Side-chain requirements of a nanobody interface with ThiS

The site on the thiamine biosynthesis protein ThiS from Methanosphaera posed a problem of mixed chemistry. Its strands and loops set isoleucines among lysines and acidic residues, so a binder had to cover nonpolar surface while accommodating charges of both signs. All structures here were modeled, and all binding outcomes were predicted from them rather than measured.

Target sequence: MTIKLINKKDIKDIEISENTTIADILKKEEIPIETVVVKLNGDTVTEDEKVKNGDELEIIKVIYGG

Starting nanobody (VHH) sequence: EVQLVESGGGLVQPGGSLTLSCAASGFTDNDNILAWYRQAPGKKRELVAGISSGGNTVYADSVKGRFTISRDNAKNSVYLQMNSLRAEDTAVYYCAAYDDDESSPYGYYTYWGQGTLVTVSS

Modelled complex:
């Protein structure tokens, strides 16, 4: 199954298996969980949320120091 | 100031075509993601199509083969060509921009237009 990943300046489809969590995706993308907030289909969620086919996952880096 | 202005919405028959345009202004550069979202009554807003500055595109499965996103970096505009429209495509369509601006104290912004209504009805 595929999801839409928005990360930094890129938007792409990624292929994932069933029962994949956002944490699994962050690990695959080598993104430390503590450095980001995630939105799933526009909702801020935690990284243990599972994704489904066609979901949009937005990875937003946490602002430090302004 | 960043502003996104959509145009091109209207009433169209099933099977018809429509082209949406979005003029983006106020960005310091064109190294951003531009996207079209839509929100039907009683539903959450969903990604329809997105395009990176390098031209990489994504589409919702429900619109693949029917819709085409494109951008013109010189005009800083994004377009959505919608063909073979269906009743389920009826929604308010929003232009969005995702800007990862390392010079900004916020580091990352999502900007939204006001929306343009597309109605697909017999």
């Amino acid at each position: 199954m595929t999801i839409k990943l928005i990360n930094k300046k890129d938007i792409k489809d990624i292929e994932i298996s069933e029962n994949t969590t956002i944490a699994d995706i962050l690990k695959k993308e080598e993104i430390p969980i503590e450095t980001v907030v995630v939105k799933l289909n526009g909702d801020t969620v935690t990284e243990d949320e599972k994704v489904k086919n066609g979901d949009e996952l937005e990875i937003i880096k946490v602002i430090y120091g302004g | 100031e960043v502003q996104l202005v959509e145009s091109g919405g209207g009433l169209v028959q099933p099977g018809g075509s429509l082209t949406l345009s979005c003029a983006a202004s106020g960005f310091t550069d064109n190294d951003n993601i531009l996207a079209w979202y839509r929100q039907a009554p009683g539903k959450k807003r969903e990604l329809v199509a997105g395009i990176s500055s390098g031209g990489n595109t994504v589409y919702a499965d429900s619109v693949k083969g029917r819709f085409t996103i494109s951008r013109d970096n010189a005009k800083n505009s994004v377009y959505l060509q919608m063909n073979s429209l269906r009743a389920e495509d009826t929604a308010v369509y929003y232009c969005a921009a995702y800007d990862d601006d390392e010079s900004s104290p916020y580091g990352y912004y999502t900007y939204w237009g006001q929306g343009t209504l597309v109605t697909v009805s017999s």

Numbering is sequential along each chain, not by antibody convention, and residues belong to the binder unless assigned to the target. Each step mutated the baseline, the best design up to that point.

The first step, p.Glu102Asp, shortened a CDR3 residue that had no stable target contact. Against the baseline, predicted binding was equivalent, and the mutation was dropped. Asp102 only grazed target Ile63, suggesting a peripheral position.

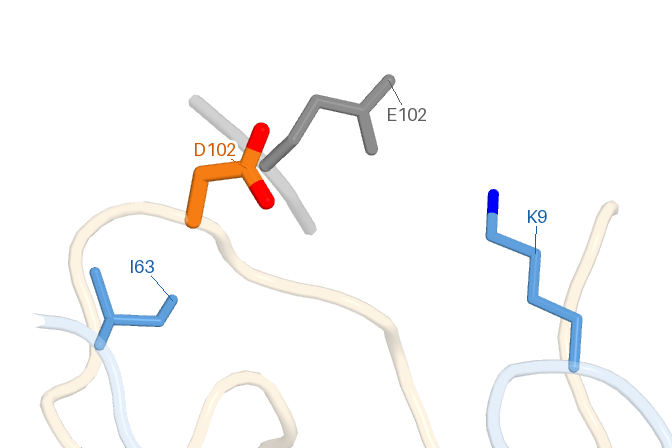
The p.Glu102Asp site, with the old side chain in gray, the new one in orange, and target Lys9 and Ile63 in blue. Here and below, any dashes link polar atoms that lie close in one sampled model; the text goes by what most predictions agree on, which may be fewer bonds.

In CDR3, p.Asp100Tyr replaced an aspartate lying against target Lys9. The mutation was predicted to stabilize the complex and was kept. Tyr100 contacted both target Lys8 and Lys9, plausibly because a ring can rest along the hydrocarbon stems of lysines.

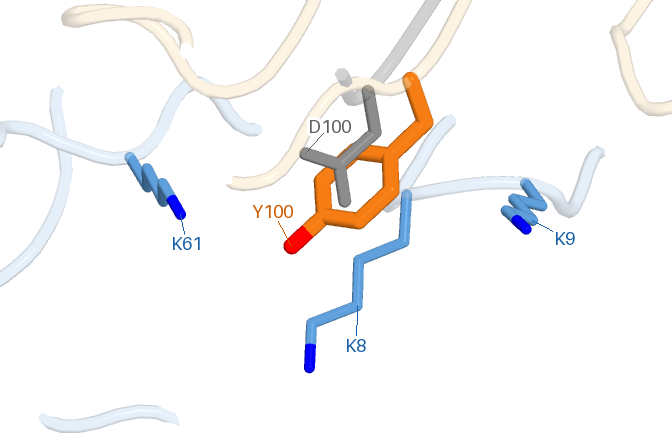
The p.Asp100Tyr site with target Lys8, Lys9 and Lys61.

In CDR2, p.Ser52Ile + p.Val58Trp enlarged a serine that skimmed target Lys9 through Ile11 and a valine seated on target Lys4 and Ile11 through Asp13. Predicted affinity fell far below the baseline, and the pair was rejected. No reliable pose emerged. Crowding against the target strand was possible, but neither mutation could be singled out.

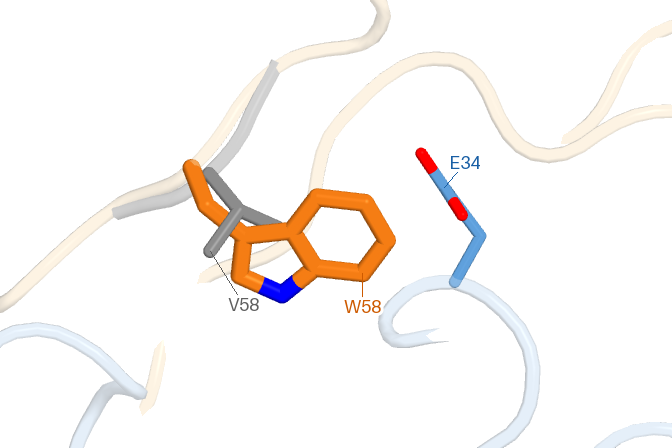
The p.Val58Trp site with target Glu34, the old binder superposed on the new pose.

Next, p.Tyr100Trp + p.Tyr108Lys changed the ring on target Lys8 and Lys9 and a CDR3 tyrosine that hydrogen-bonded to target Glu58 and touched target Ile60. This binder was expected to bind about as strongly as the baseline and was set aside. Trp100 kept both lysines and added target Lys61, while Lys108 formed a salt bridge with target Glu58 but left the isoleucine. Gains and losses may have canceled.

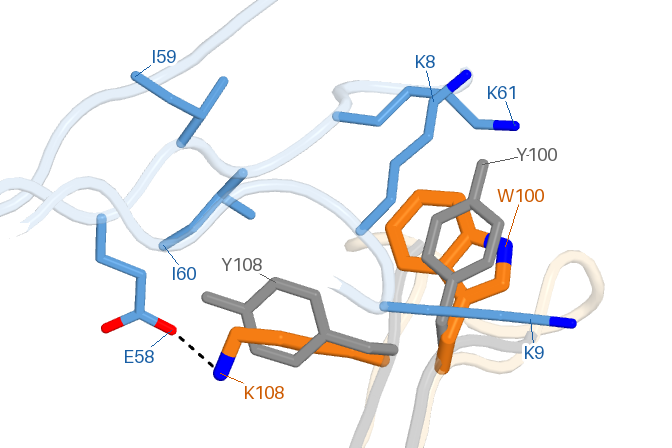
The p.Tyr100Trp + p.Tyr108Lys sites with target Lys8, Lys9, Glu58, Ile60 and Lys61.

The mutation p.Ser104Pro altered a CDR3 serine that brushed target Ile63. Modeled binding matched the baseline, which stood. Pro104 made no lasting contact, and a new hydrogen bond from Tyr98 to target Glu56 brought no evident benefit.

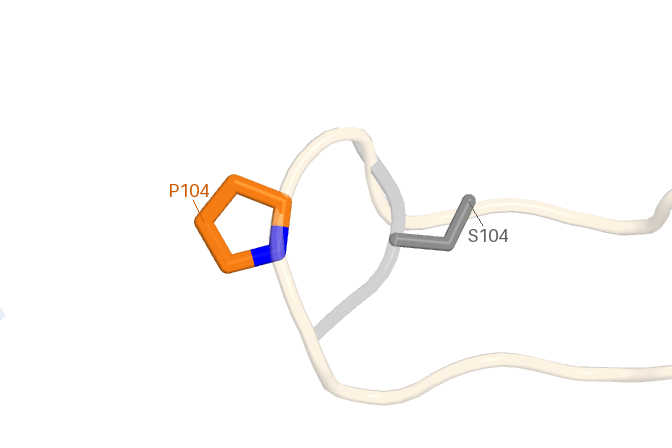
The p.Ser104Pro site, with no target residue near enough to draw.

With p.Tyr100Gln, an amide replaced the ring on target Lys8 and Lys9. This was predicted to destabilize the complex, so tyrosine stayed. Gln100 lost the first lysine and scarcely reached the second, suggesting that coverage of this loop mattered.

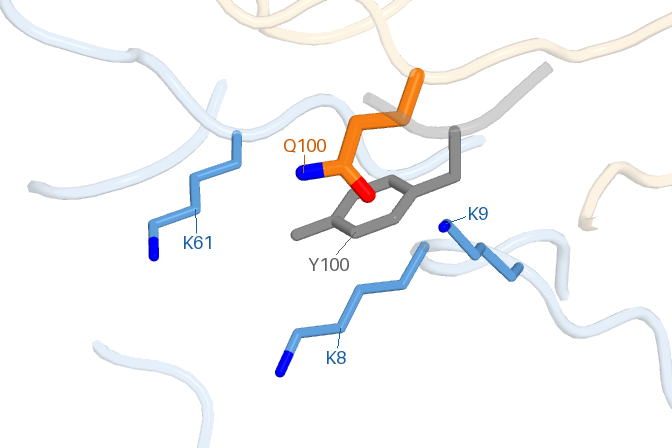
The p.Tyr100Gln site with target Lys8, Lys9 and Lys61.

In CDR3, p.Tyr98His changed a ring resting on target Ile6. Computed affinity improved over the baseline, and the mutation was carried forward. His98 touched the same residue, so contacts did not explain the gain. A smaller polar ring may have fitted better near target Glu56 and Glu58.

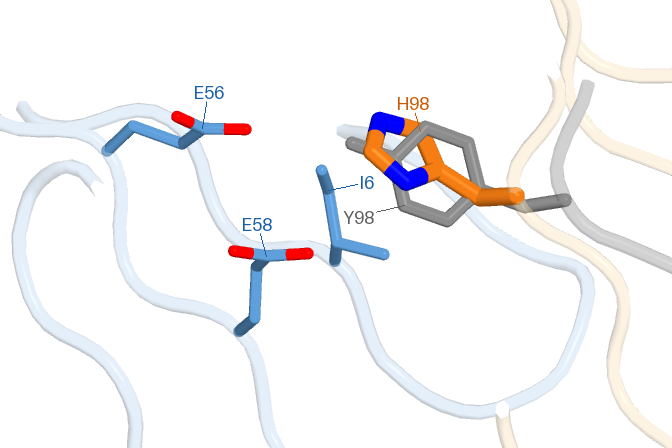
The p.Tyr98His site with target Ile6, Glu56 and Glu58.

The pair p.Glu102Asp + p.Tyr108Asn replaced a glutamate grazing target Ile63 and a tyrosine now contacting target Ile6, Glu58 and Ile60. The variant was predicted to bind about as well as the baseline and was not adopted. Asp102 had no steady partner. Asn108 stayed on target Ile60 and hydrogen-bonded to the backbone of target Lys61, perhaps compensating for the lost ring.

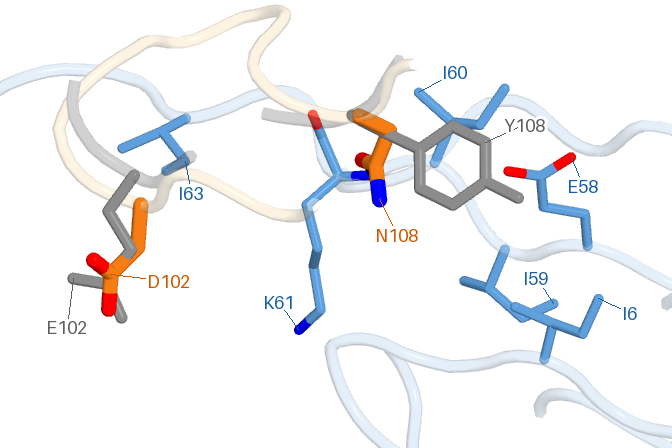
The p.Glu102Asp + p.Tyr108Asn sites with target Ile6, Glu58, Ile60, Lys61 and Ile63.

The mutation p.His98Phe made the ring on target Ile6 nonpolar. Relative to the baseline, predicted binding was worse, and histidine remained. Phe98 touched target Ile6 and Glu58, while Tyr108 shifted to target Lys8, losing its hydrogen bond to target Glu58 and its contact with target Ile60. A nonpolar ring probably suited this acidic neighborhood less well.

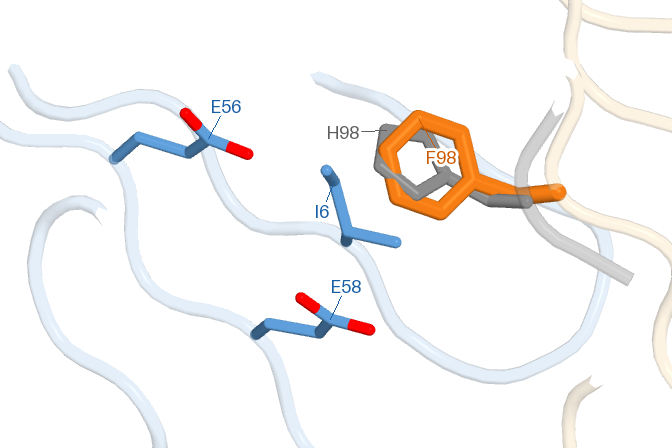
The p.His98Phe site with target Ile6, Glu56 and Glu58.

Then p.Ser52Tyr + p.Tyr108Thr changed the serine skimming target Lys9 through Ile11 and the tyrosine on target Ile6, Glu58 and Ile60. The pair was predicted to destabilize the complex severely and was discarded. The binder could not be placed confidently. Both enlargements of Ser52 had now accompanied large losses, hinting at limited room, although neither was tested alone.

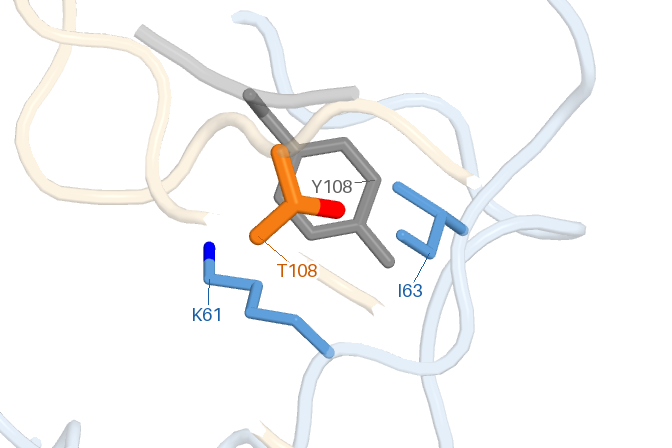
The p.Tyr108Thr site with target Lys61 and Ile63, the old binder superposed on the new pose.

The single mutation p.Tyr108Gln removed the same ring from target Ile6, Glu58 and Ile60. Predicted affinity showed no clear departure from the baseline, which was retained. Gln108 preserved the hydrogen bond to target Glu58 and the contact with target Ile60, so the ring appeared dispensable.

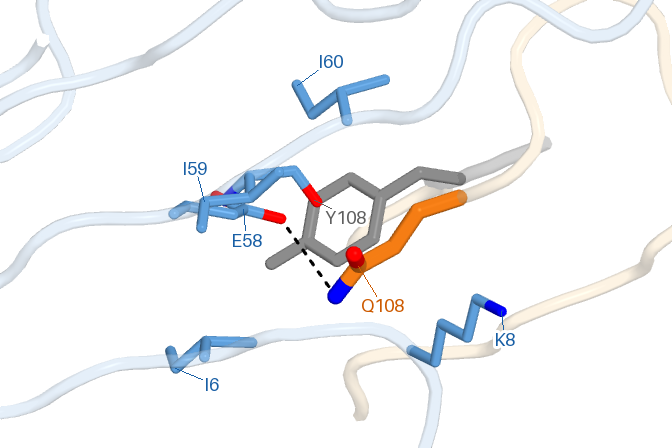
The p.Tyr108Gln site with target Ile6, Glu58 and Ile60.

In CDR1, p.Ile33Tyr enlarged a residue nestled against target Lys9, Asp10 and Ile11. This binder was expected to bind far more weakly than the baseline and was rejected. Its pose was uncertain, but the ring may have been too bulky.

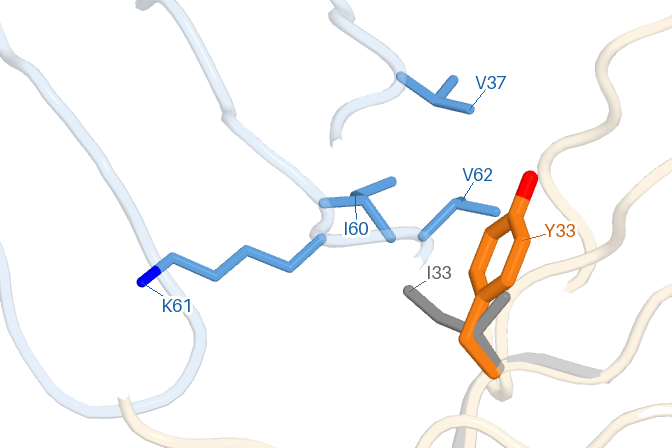
The p.Ile33Tyr site with target Val37, Ile60, Lys61 and Val62, the old binder superposed on the new pose.

With p.Ile33Asp, a charge replaced that isoleucine on target Lys9 through Ile11. Modeled binding was far worse than the baseline, and isoleucine stayed. Again no dependable pose was found. A carboxylate would plausibly forfeit nonpolar contact and repel target Asp10.

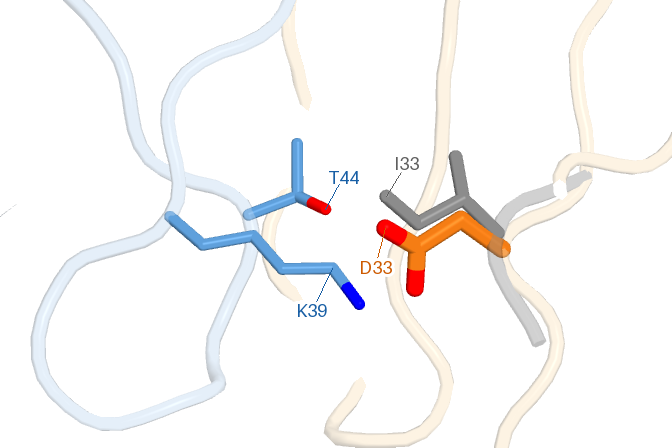
The p.Ile33Asp site with target Lys39 and Thr44, the old binder superposed on the new pose.

The mutation p.Tyr100Ser shrank the residue covering target Lys8 and Lys9. It left the predicted stability of the complex about unchanged and was not kept. Ser100 touched target Lys8, and the backbones of Ser100 and Asp31 hydrogen-bonded to target Lys9. Engaging both lysines therefore seemed more important than aromaticity.

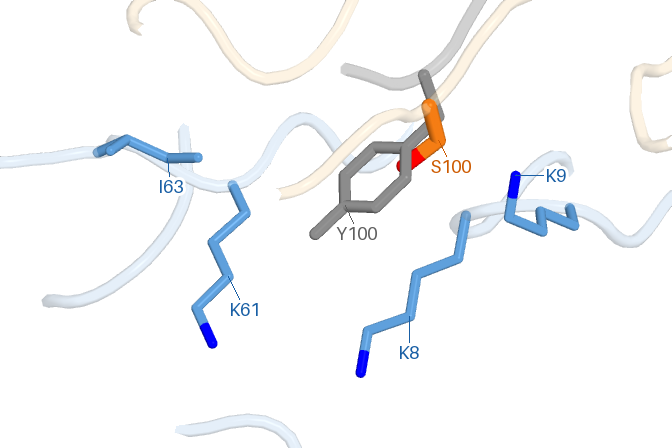
The p.Tyr100Ser site with target Lys8, Lys9, Lys61 and Ile63.

Next, p.Tyr100Val + p.Glu102Leu replaced the tyrosine on those lysines and the glutamate grazing target Ile63. Computed affinity declined sharply from the baseline, and both were dropped. Val100 reached only target Lys9, and Leu102 found no stable contact. Losing target Lys8 fitted the earlier pattern, although removing an acid near a lysine-rich surface could also have contributed.

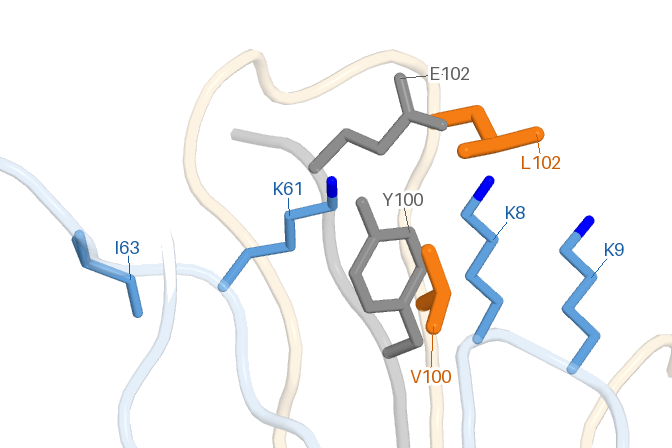
The p.Tyr100Val + p.Glu102Leu sites with target Lys8, Lys9, Lys61 and Ile63.

With p.Ile33Met, a flexible nonpolar chain replaced the branched one on target Lys9 through Ile11. The variant was predicted to bind much more weakly than the baseline and was discarded. Met33 exchanged target Asp10 for target Ile6, and Leu47 gained target Ile11. These shifts hardly explained so large a loss, but hydrophobicity without isoleucine's shape appeared insufficient.

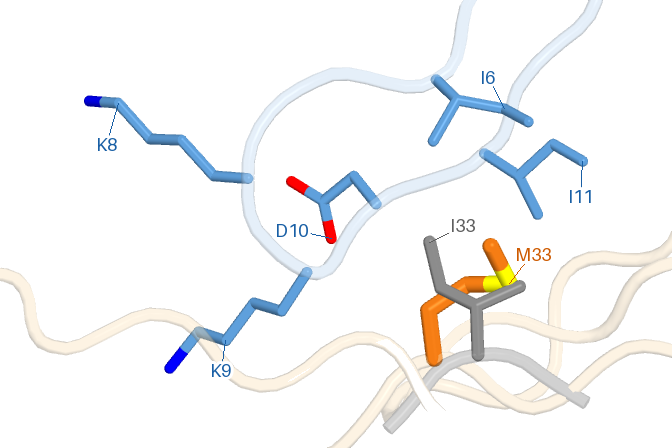
The p.Ile33Met site with target Ile6, Lys9, Asp10 and Ile11.

The pair p.Ser104Val + p.Tyr108Asn changed the serine brushing target Ile63 and the tyrosine on target Ile6, Glu58 and Ile60. Against the baseline, predicted binding was better, and both were kept. Val104 only grazed target Lys61, while Asn108 touched target Ile60 and hydrogen-bonded to the backbone of target Ile59 and Lys61. Tyr106 gained a backbone-to-backbone hydrogen bond with target Lys61 and contact with target Val62. Tyr100 also reached target Lys61, although Leu47 left target Glu56. CDR3 seemed to have settled along the strand edge. Because Asn108 had been neutral alongside Asp102, neither mutation could be credited alone.

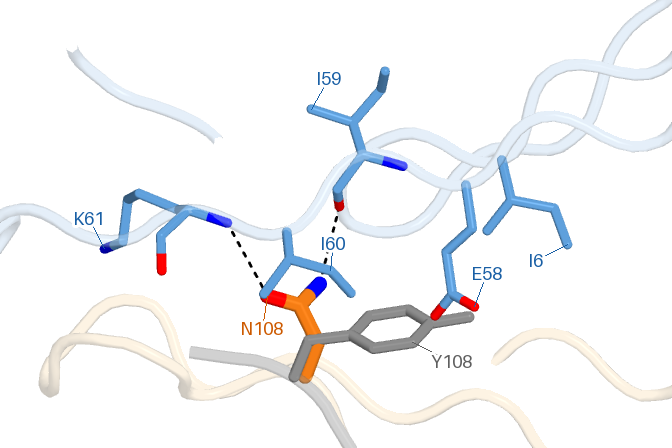
The p.Tyr108Asn site with target Ile6 and Glu58 through Lys61.

In CDR3, p.Tyr106Pro replaced the residue that paired with the backbone of target Lys61 and lay on target Val62. The mutation was predicted to destabilize the complex and was rejected. Pro106 touched target Val62 and Ile63, but the backbone bond vanished, as did the contacts of Asn108 with target Ile59 through Lys61. Proline's rigid ring and missing amide hydrogen probably disrupted the pairing.

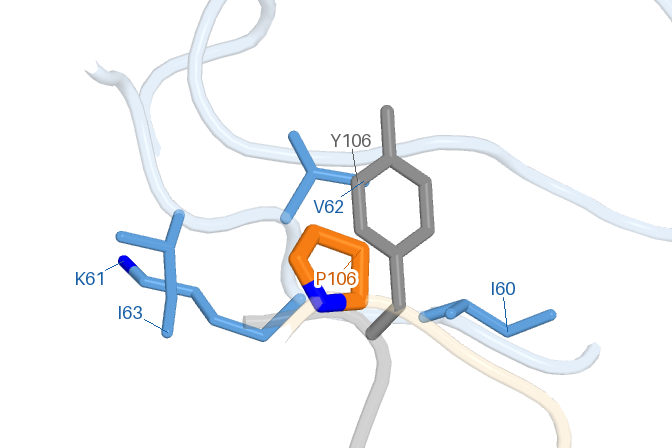
The p.Tyr106Pro site with target Ile60 through Ile63.

In CDR2, p.Asn56Ser shortened a residue hydrogen-bonded to the backbone of target Ile11. Predicted affinity stayed near the baseline, and asparagine was retained. Ser56 merely skimmed target Asp10 and Ile11, suggesting that the bond had contributed little.

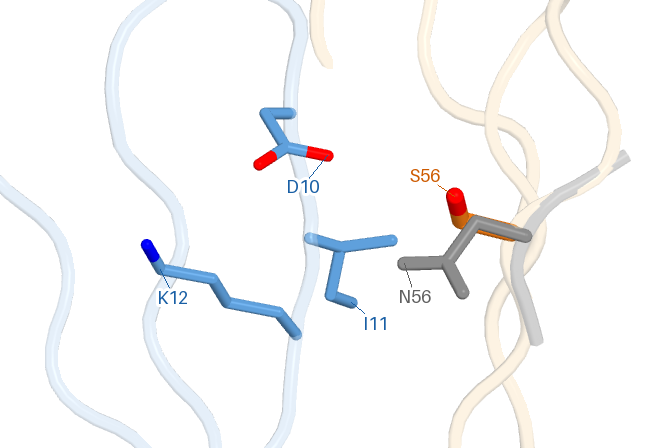
The p.Asn56Ser site with target Asp10, Ile11 and Lys12.

The best design carried p.Tyr98His + p.Asp100Tyr + p.Ser104Val + p.Tyr108Asn. It was predicted to bind far better than the starting nanobody, with moderate confidence in the modeled interface.

Final sequence: EVQLVESGGGLVQPGGSLTLSCAASGFTDNDNILAWYRQAPGKKRELVAGISSGGNTVYADSVKGRFTISRDNAKNSVYLQMNSLRAEDTAVYYCAAHDYDESVPYGNYTYWGQGTLVTVSS

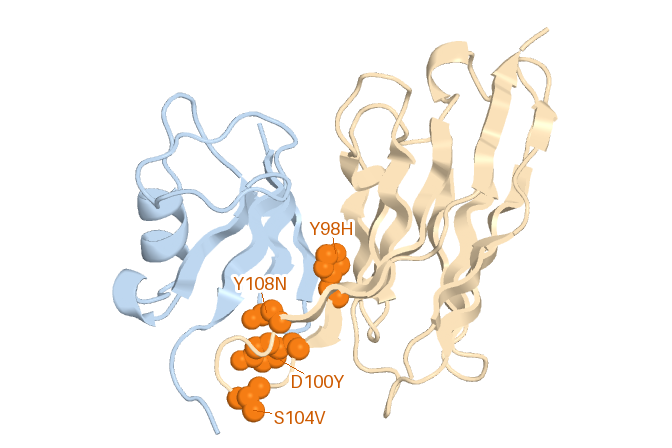
The final complex, with the target in pale blue, the binder in pale orange, and side chains that differ from the start as orange spheres.

Overall, the predictions favored branched, nonpolar Ile33 against target Lys9 through Ile11, a small polar ring at position 98 on target Ile6, and a residue at position 100 that engaged both target Lys8 and Lys9, as tyrosine and serine did. They also favored Val104 together with Asn108, with Asn108 and the Tyr106 backbone hydrogen-bonding along the target strand. Salt bridges from Asp31 and Lys44 to target Lys9 and Asp43, respectively, persisted but were not probed, and positions 56 and 102 tolerated conservative changes. The predictions argued against tyrosine, aspartate or methionine at 33, phenylalanine at 98, aspartate or glutamine at 100, and proline at 106. Less certainly, since the evidence came from paired mutations, they disfavored Val100 with Leu102 and added bulk at Ser52 and Val58.